Designing a minibinder against a Winogradskyella GLPGLI family protein

The target was a GLPGLI family protein from Winogradskyella: MNEPYYLISNEYEGITYRMHELVFKNDSIVNEIFKYSCGSKTSEYKYKVENDSLTIFNFRENQNKSYEIKNNELWNSDLKQIYMTNEKLENKESFIVAVEGDIWNGNSIDSKRKRKKEFKKFLKKRIKNKKQMEQNFLKGYDSFIKYGSYKGTIEYLNK

The starting binder had 66 residues: MTEEEERKIMEQLGITKEQFDQIAEHLKDDKEFQEYVEQKENGELSKEEEDQILFEIFAVYLMFYI

Computed backbone of the complex, before any changes:
Amino acid sequence: MNEPYYLISNEYEGITYRMHELVFKNDSIVNEIFKYSCGSKTSEYKYKVENDSLTIFNFRENQNKSYEIKNNELWNSDLKQIYMTNEKLENKESFIVAVEGDIWNGNSIDSKRKRKKEFKKFLKKRIKNKKQMEQNFLKGYDSFIKYGSYKGTIEYLNK
Amino acid sequence: MTEEEERKIMEQLGITKEQFDQIAEHLKDDKEFQEYVEQKENGELSKEEEDQILFEIFAVYLMFYI
């Protein structure tokens, strides 16, 4: 069965999850599918699995890229990349806002307007003086590692 | 909006000029952004406040609307 693996990364195409897929066609061939707003592109690569390591030959930038296989996930911490199946992603796609470790997510809020309103309410309650705060935007990989969600995190920390 | 402010937002959010321009175009009709522009023009905001509010508006749009 050729279920897709989706990329979690800090690159710009990674902000919108499920836009970059790996589909393993057989024991030696993997397809990379990029889905952009203006279309999609499919590229074919050879790969090899040895023990817990998966290597894709002549991948990006014409370099071999190796991933550690962990719990049916593909990890490369040096590249800040994780590939996961759709089932694994469903619990990790919350919008995250963090104020000194206090976590808010809008996962249960369907309305974009209501979500923005609740976000503002959360900030007003936790931040008395924004001048005392450092604002960070964490992307897919970094957001996932620190806050458990690949969609992204707006982080506020005391200066 | 100055070129320096634009560059800073793009760097902080890690987005391209094209993505920045797309967000900025959508913000023309955004009530919160219009209020920010008015406060800035009336001299009601310090430079630090301007930078923080602008970053938040773009980050929220990027996360919740794009």

The site combined target strands carrying Trp104, Gln135, Phe137, Ile154 and Tyr156, a loop carrying Phe95, and a helical region where Phe119 lay among Lys112, Arg115, Lys116 and Lys120. The binder laid its fourth helix across this surface, with further contacts from its first and third helices and its loops. All structures here were computed rather than measured, so every effect on binding should be read as a prediction. Each variant was made from, and compared with, the best design so far, called the reference.

M63R ranked far worse than the starting design. Binder Met63, in the fourth helix, had nestled among target Phe95, Phe137, Gly152, Thr153 and Ile154, and with arginine the binder could not be placed reliably. Burying a charge in this largely nonpolar patch was probably too costly.

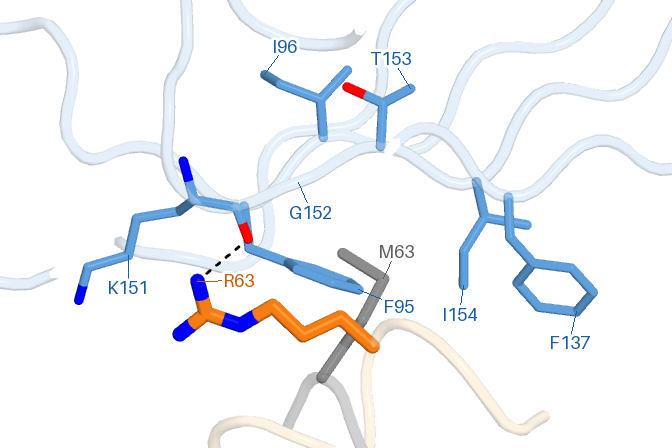
M63R beside target Phe95, Phe137 and Ile154, with the old side chain in gray, the new one in orange and target residues in blue. Only one of the repeated predictions is pictured each time, with dashes for its possible hydrogen bonds; only those that persist from model to model count as bonds in the text.

Q52Y was predicted to improve binding greatly and became the reference. In the fourth helix, glutamine had hydrogen-bonded to the backbone of target Lys130 and Met133. Tyrosine gave up those bonds, kept the contacts with Lys130 and Gln135, and reached target Tyr156. The added aromatic packing apparently outweighed the losses, which included a salt bridge from binder Glu56 to Lys130.

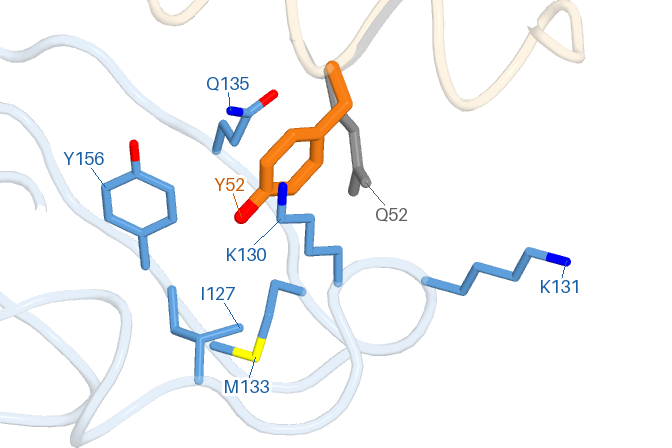
Q52Y beside target Lys130, Met133, Gln135 and Tyr156.

D30W/E32L/D51E/F55Y came out far behind in the prediction, with no dependable binding mode. Binder Asp30 had paired with target Lys116, and Glu32 with Lys116 and Lys120, which uncharged replacements could not do. That was a plausible cause, though the variant also added a hydroxyl to binder Phe55, which had rested on target Gln135, Asn136 and Phe137.

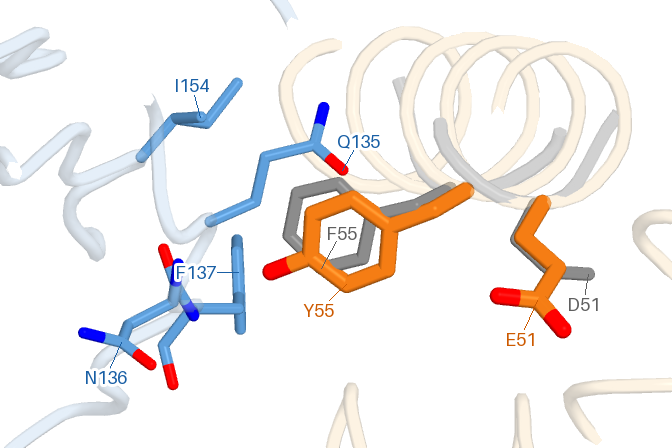
F55Y and D51E laid onto the reference pose, near target Gln135, Asn136 and Phe137.

Y52P was predicted to be severely damaging. The backbone hydrogen bond to target Gln135 survived, but the packing against Lys130, Gln135 and Tyr156 vanished. The side chain therefore seemed to supply much of this position's value, although proline may also have strained the helix.

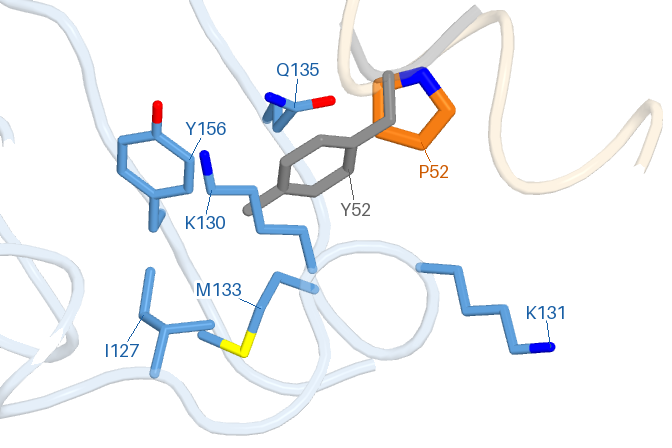
Y52P with target Lys130, Gln135 and Tyr156.

E56K underperformed heavily in silico. Glu56, in the binder's fourth helix, had touched target Phe119, formed a salt bridge with Lys120 and hydrogen-bonded to Tyr156. No trustworthy complex emerged with lysine, whose charge was probably repelled by this basic region.

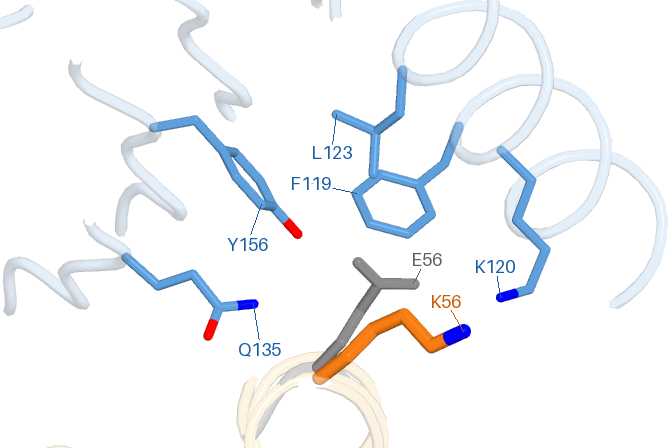
E56K laid onto the reference pose, near target Phe119, Lys120 and Tyr156.

G14R/E32A/D51N/Y52W ranked much worse. In the binder, loop residue Arg14 added packing against target Lys139 and Trp52 reached target Met133. However, Ala32 lost the salt bridges to target Lys116 and Lys120, and Glu56 lost its bond to Tyr156. The extra packing may not have repaid those polar losses.

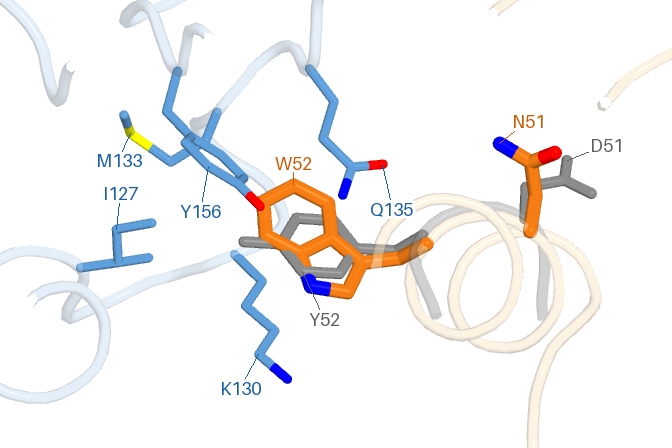
Y52W and D51N beside target Met133, Gln135 and Tyr156.

K31P/Y52F/V60T/Y65M was predicted to impair binding. Binder Phe52 and Thr60 kept their predecessors' partners, while position 65 switched from target Lys112 to Ile15 and binder Glu56 left target Phe119. The contacts gave no clear cause. The missing hydroxyl at 52, a more polar residue at 60 and a proline in the third helix were all candidates.

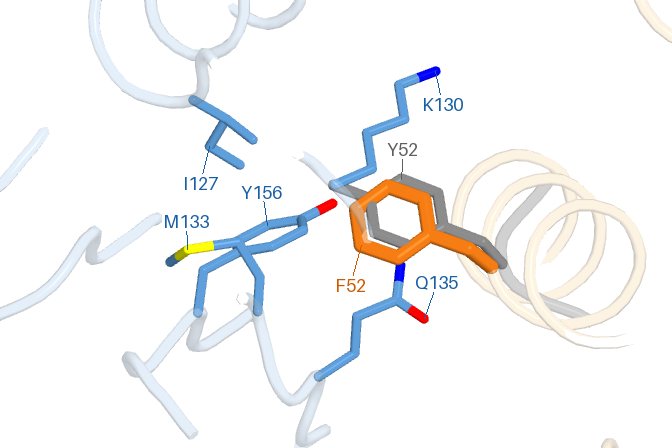
Y52F beside target Lys130, Gln135 and Tyr156.

Y65F was predicted to be tolerated, ranking about level with the reference, and was not carried forward. Either ring, in the binder's terminal loop, lay against target Lys112, suggesting that this hydroxyl contributed little.

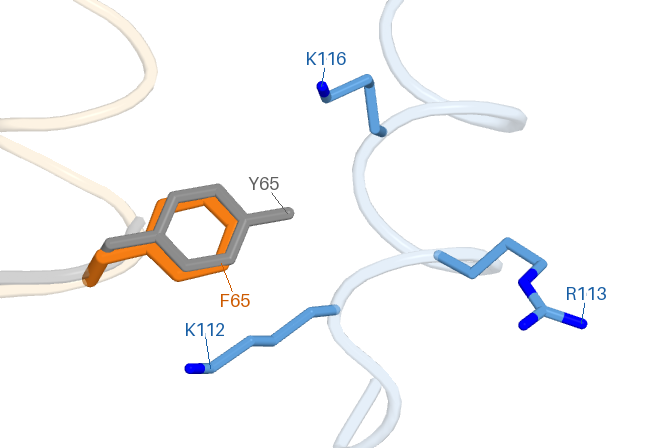
Y65F near target Lys112, Arg113 and Lys116.

Q19R/E56T/M63F/I66N came out behind in the prediction. Arg19, in the binder's second helix, gained a salt bridge to target Glu13, and binder Phe63 fitted the nonpolar patch, touching Phe137. Binder Thr56 still bonded to target Tyr156 but lacked the salt bridge to Lys120, and Tyr52 lost its backbone bond to Gln135. These losses may have outweighed the gains.

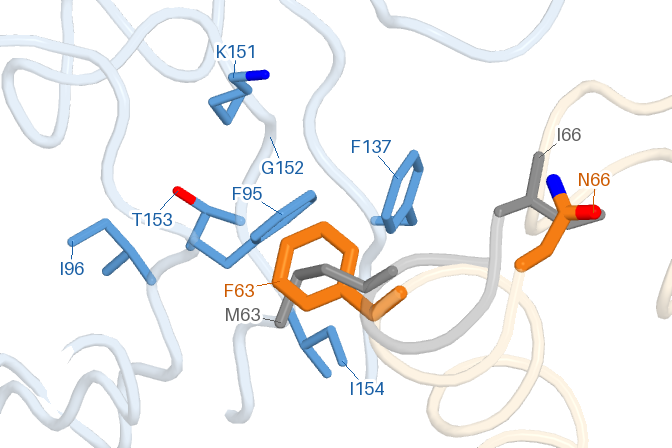
M63F and I66N with target Phe95, Phe137 and Ile154.

L13K was predicted to impair binding severely. In the first helix, lysine touched target Phe137 just as leucine had, so the contacts alone did not explain the drop. A charged, flexible chain may simply have been a poorer cover for that ring.

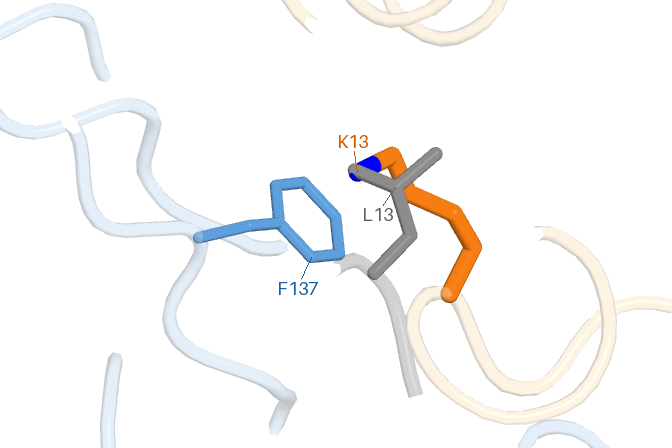
L13K beside target Phe137.

E32A, on its own, ranked far worse. Trimming this third-helix side chain removed its salt bridges to target Lys116 and Lys120, and binder Glu56 also lost its pairing with Lys120. This pointed to an important charge network, whose disruption could have hurt the earlier variants that replaced Glu32.

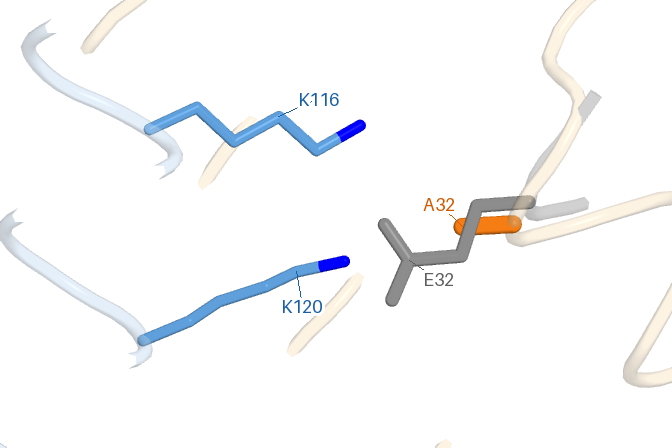
E32A with target Lys116 and Lys120.

E48S/Y52L/A59F/L62W underperformed by a wide margin in silico. Along the binder's fourth helix, Ser48 lost the salt bridge to target Lys159, Leu52 fell short of Tyr156, and Trp62 lost leucine's contact with Phe137. Binder Phe59 reached beyond target Ile154 to Phe95, Phe119 and Phe137, but Met63 parted from Ile154, perhaps through crowding.

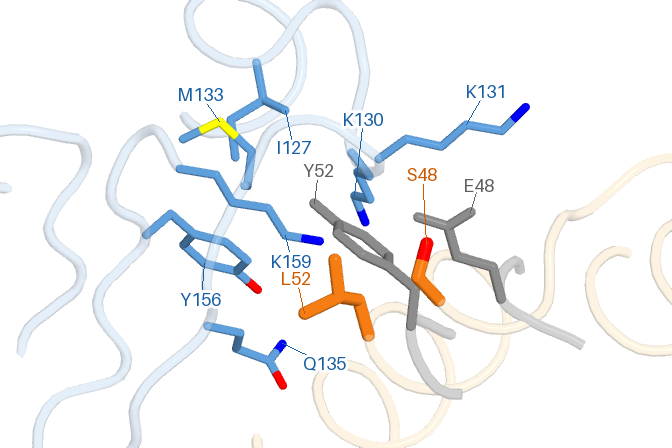
Y52L and E48S near target Lys130, Tyr156 and Lys159.

Q12N/E48R/D51N/E56I was predicted to be highly damaging, and its placement was uncertain. Binder Gln12 and Asp51 had only grazed the target, whereas Glu48 and Glu56 had paired with target Lys159 and Lys120. Stripping negative charge from a helix facing so many lysines was a likely cause.

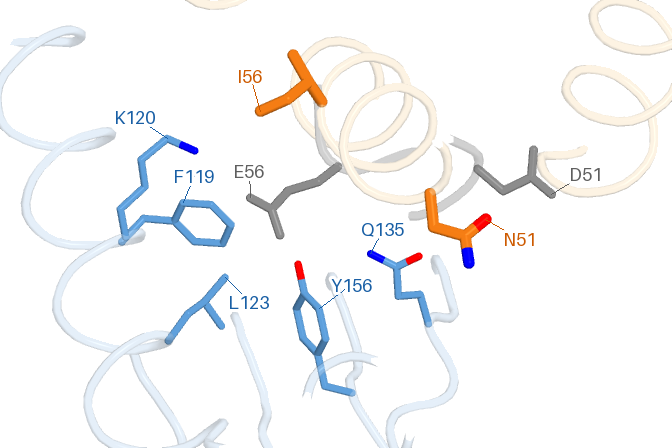
E56I and D51N laid onto the reference pose, near target Lys120, Gln135 and Tyr156.

L13Y/Q19R/A59W/V60W fell far behind in the prediction and gave no reliable complex. Binder Ala59 had sat against target Ile154, and Val60 against Lys116 and Phe119. Tryptophans there may have been too bulky for the helix to settle, though their effect was not separated from that of the other substitutions.

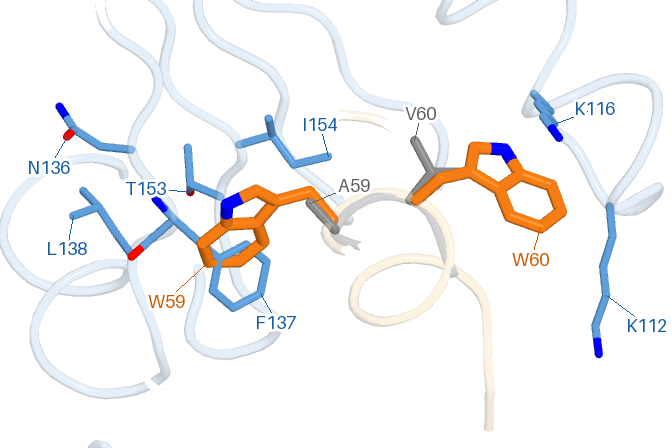
A59W and V60W laid onto the reference pose, near target Lys116, Phe137 and Ile154.

K40R/D51G/Y52Q/Y65M ranked much worse. Binder Gln52 recovered its bonds to the target backbone but lost the contact with Tyr156, undoing the earlier favorable change. Binder Arg40 stayed clear of the target and Met65 still met target Lys112, while Gly51 may have loosened the helix.

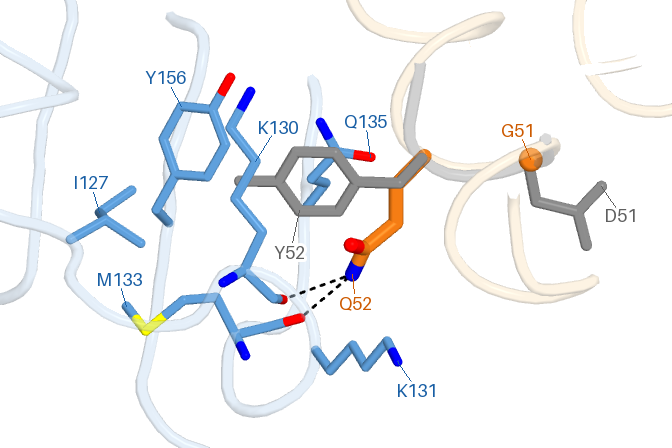
Y52Q and D51G with target Lys130, Met133 and Tyr156.

G14A/Y52L/F55Y/E56L was predicted to impair binding greatly, and the binder shifted on the target. Its backbone bonds from position 14 to target Lys139 and from 52 to Gln135 disappeared. Binder Leu56 traded glutamate's polar interactions for packing against target Leu123 and Tyr156. Unchanged binder residues Ala59 and Leu62 also lost contacts, so the disturbance extended along the helix.

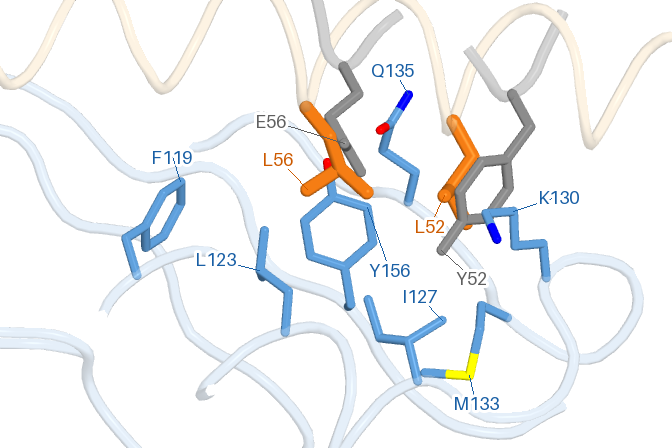
E56L and Y52L near target Leu123, Lys130 and Tyr156.

Y52H/M63N/Y65E/I66V underperformed sharply in silico, with no convincing docked arrangement. Asparagine at 63 offered a short polar group to the patch around target Phe95 and Ile154, and histidine at 52 offered a smaller ring. Either could have contributed, but neither was tested alone.

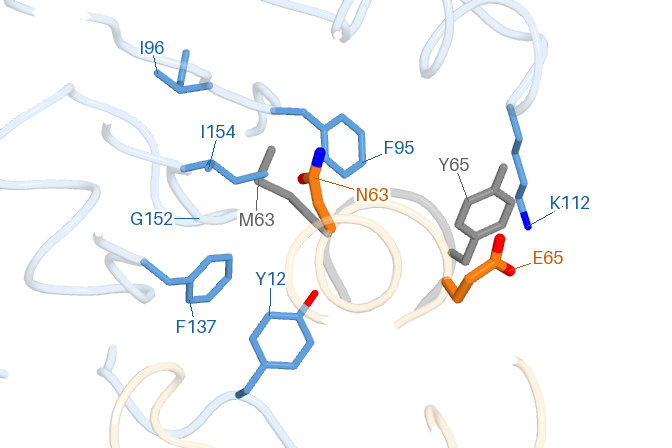
M63N and Y65E laid onto the reference pose, near target Phe95, Lys112 and Ile154.

E5D/V37N/M63L/I66Q came out ahead in the prediction and became the reference. Binder Leu63 kept methionine's contacts with target Phe95, Gly152 and Ile154, though not Thr153, and terminal Gln66 gained a contact with target Ile15. Binder positions 5 and 37 made no lasting contact before or after. Leucine's lower flexibility or the new terminal contact may have helped, but the credit belonged to the set.

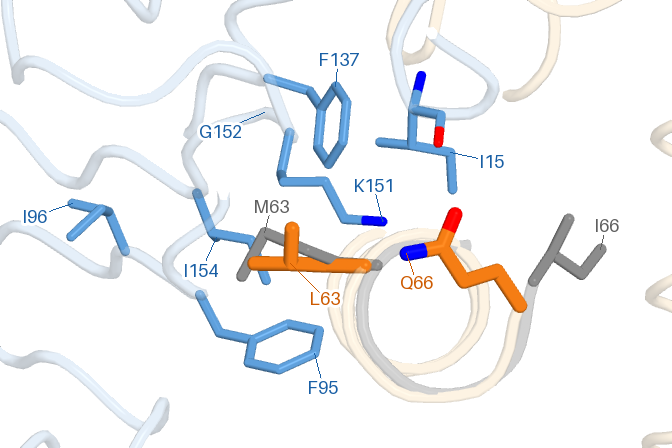
M63L and I66Q with target Ile15, Phe95 and Ile154.

L13F ranked far worse than this new reference. Phenylalanine still touched target Phe137, but binder Leu62 lost its contact with that ring, Gly14 its backbone bond to target Lys139, and Phe64 its contact with target Lys116. The larger side chain probably disturbed the surrounding fit.

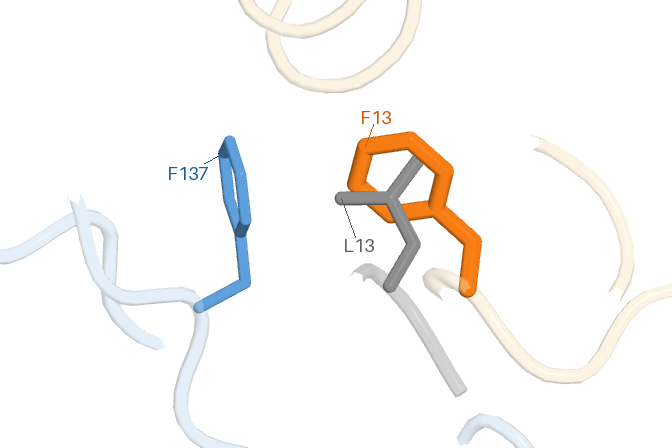
L13F beside target Phe137.

The best design overall carried E5D/V37N/Q52Y/M63L/I66Q, ranked far better than the start and had a confidently predicted interface: MTEEDERKIMEQLGITKEQFDQIAEHLKDDKEFQEYNEQKENGELSKEEEDYILFEIFAVYLLFYQ

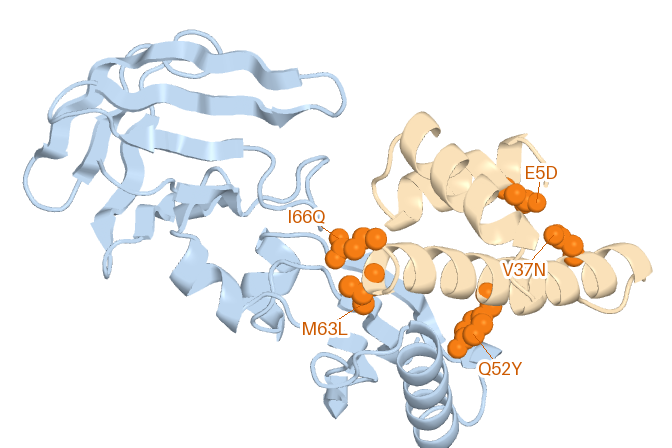
The whole final complex, with the target in pale blue, the binder in pale orange and side chains that differ from the start as orange spheres.

The predictions favored a binder whose fourth helix carried most of the interface. Position 52 did best with tyrosine, lying against target Lys130, Gln135 and Tyr156, and this was the clearest single gain. Position 63 suited leucine or methionine against target Phe95 and Ile154. Binder Phe55, Ala59, Val60, Leu62 and Phe64 completed the nonpolar face, although none was varied alone and Phe64 was never changed. Leucine was preferred at 13, beside target Phe137, while 65 accepted tyrosine or phenylalanine.

Around that face, the predictions favored acidic side chains, especially binder Glu32 facing target Lys116 and Lys120, and Glu56 facing Lys120 and Tyr156. They argued against removing or reversing those charges, placing positive charge at 13 or 63, enlarging 13 or putting proline at 52, and, less directly, against bulky rings at 59, 60 and 62. Extra contacts were no guarantee of better predicted binding when existing packing or salt bridges were lost along the way.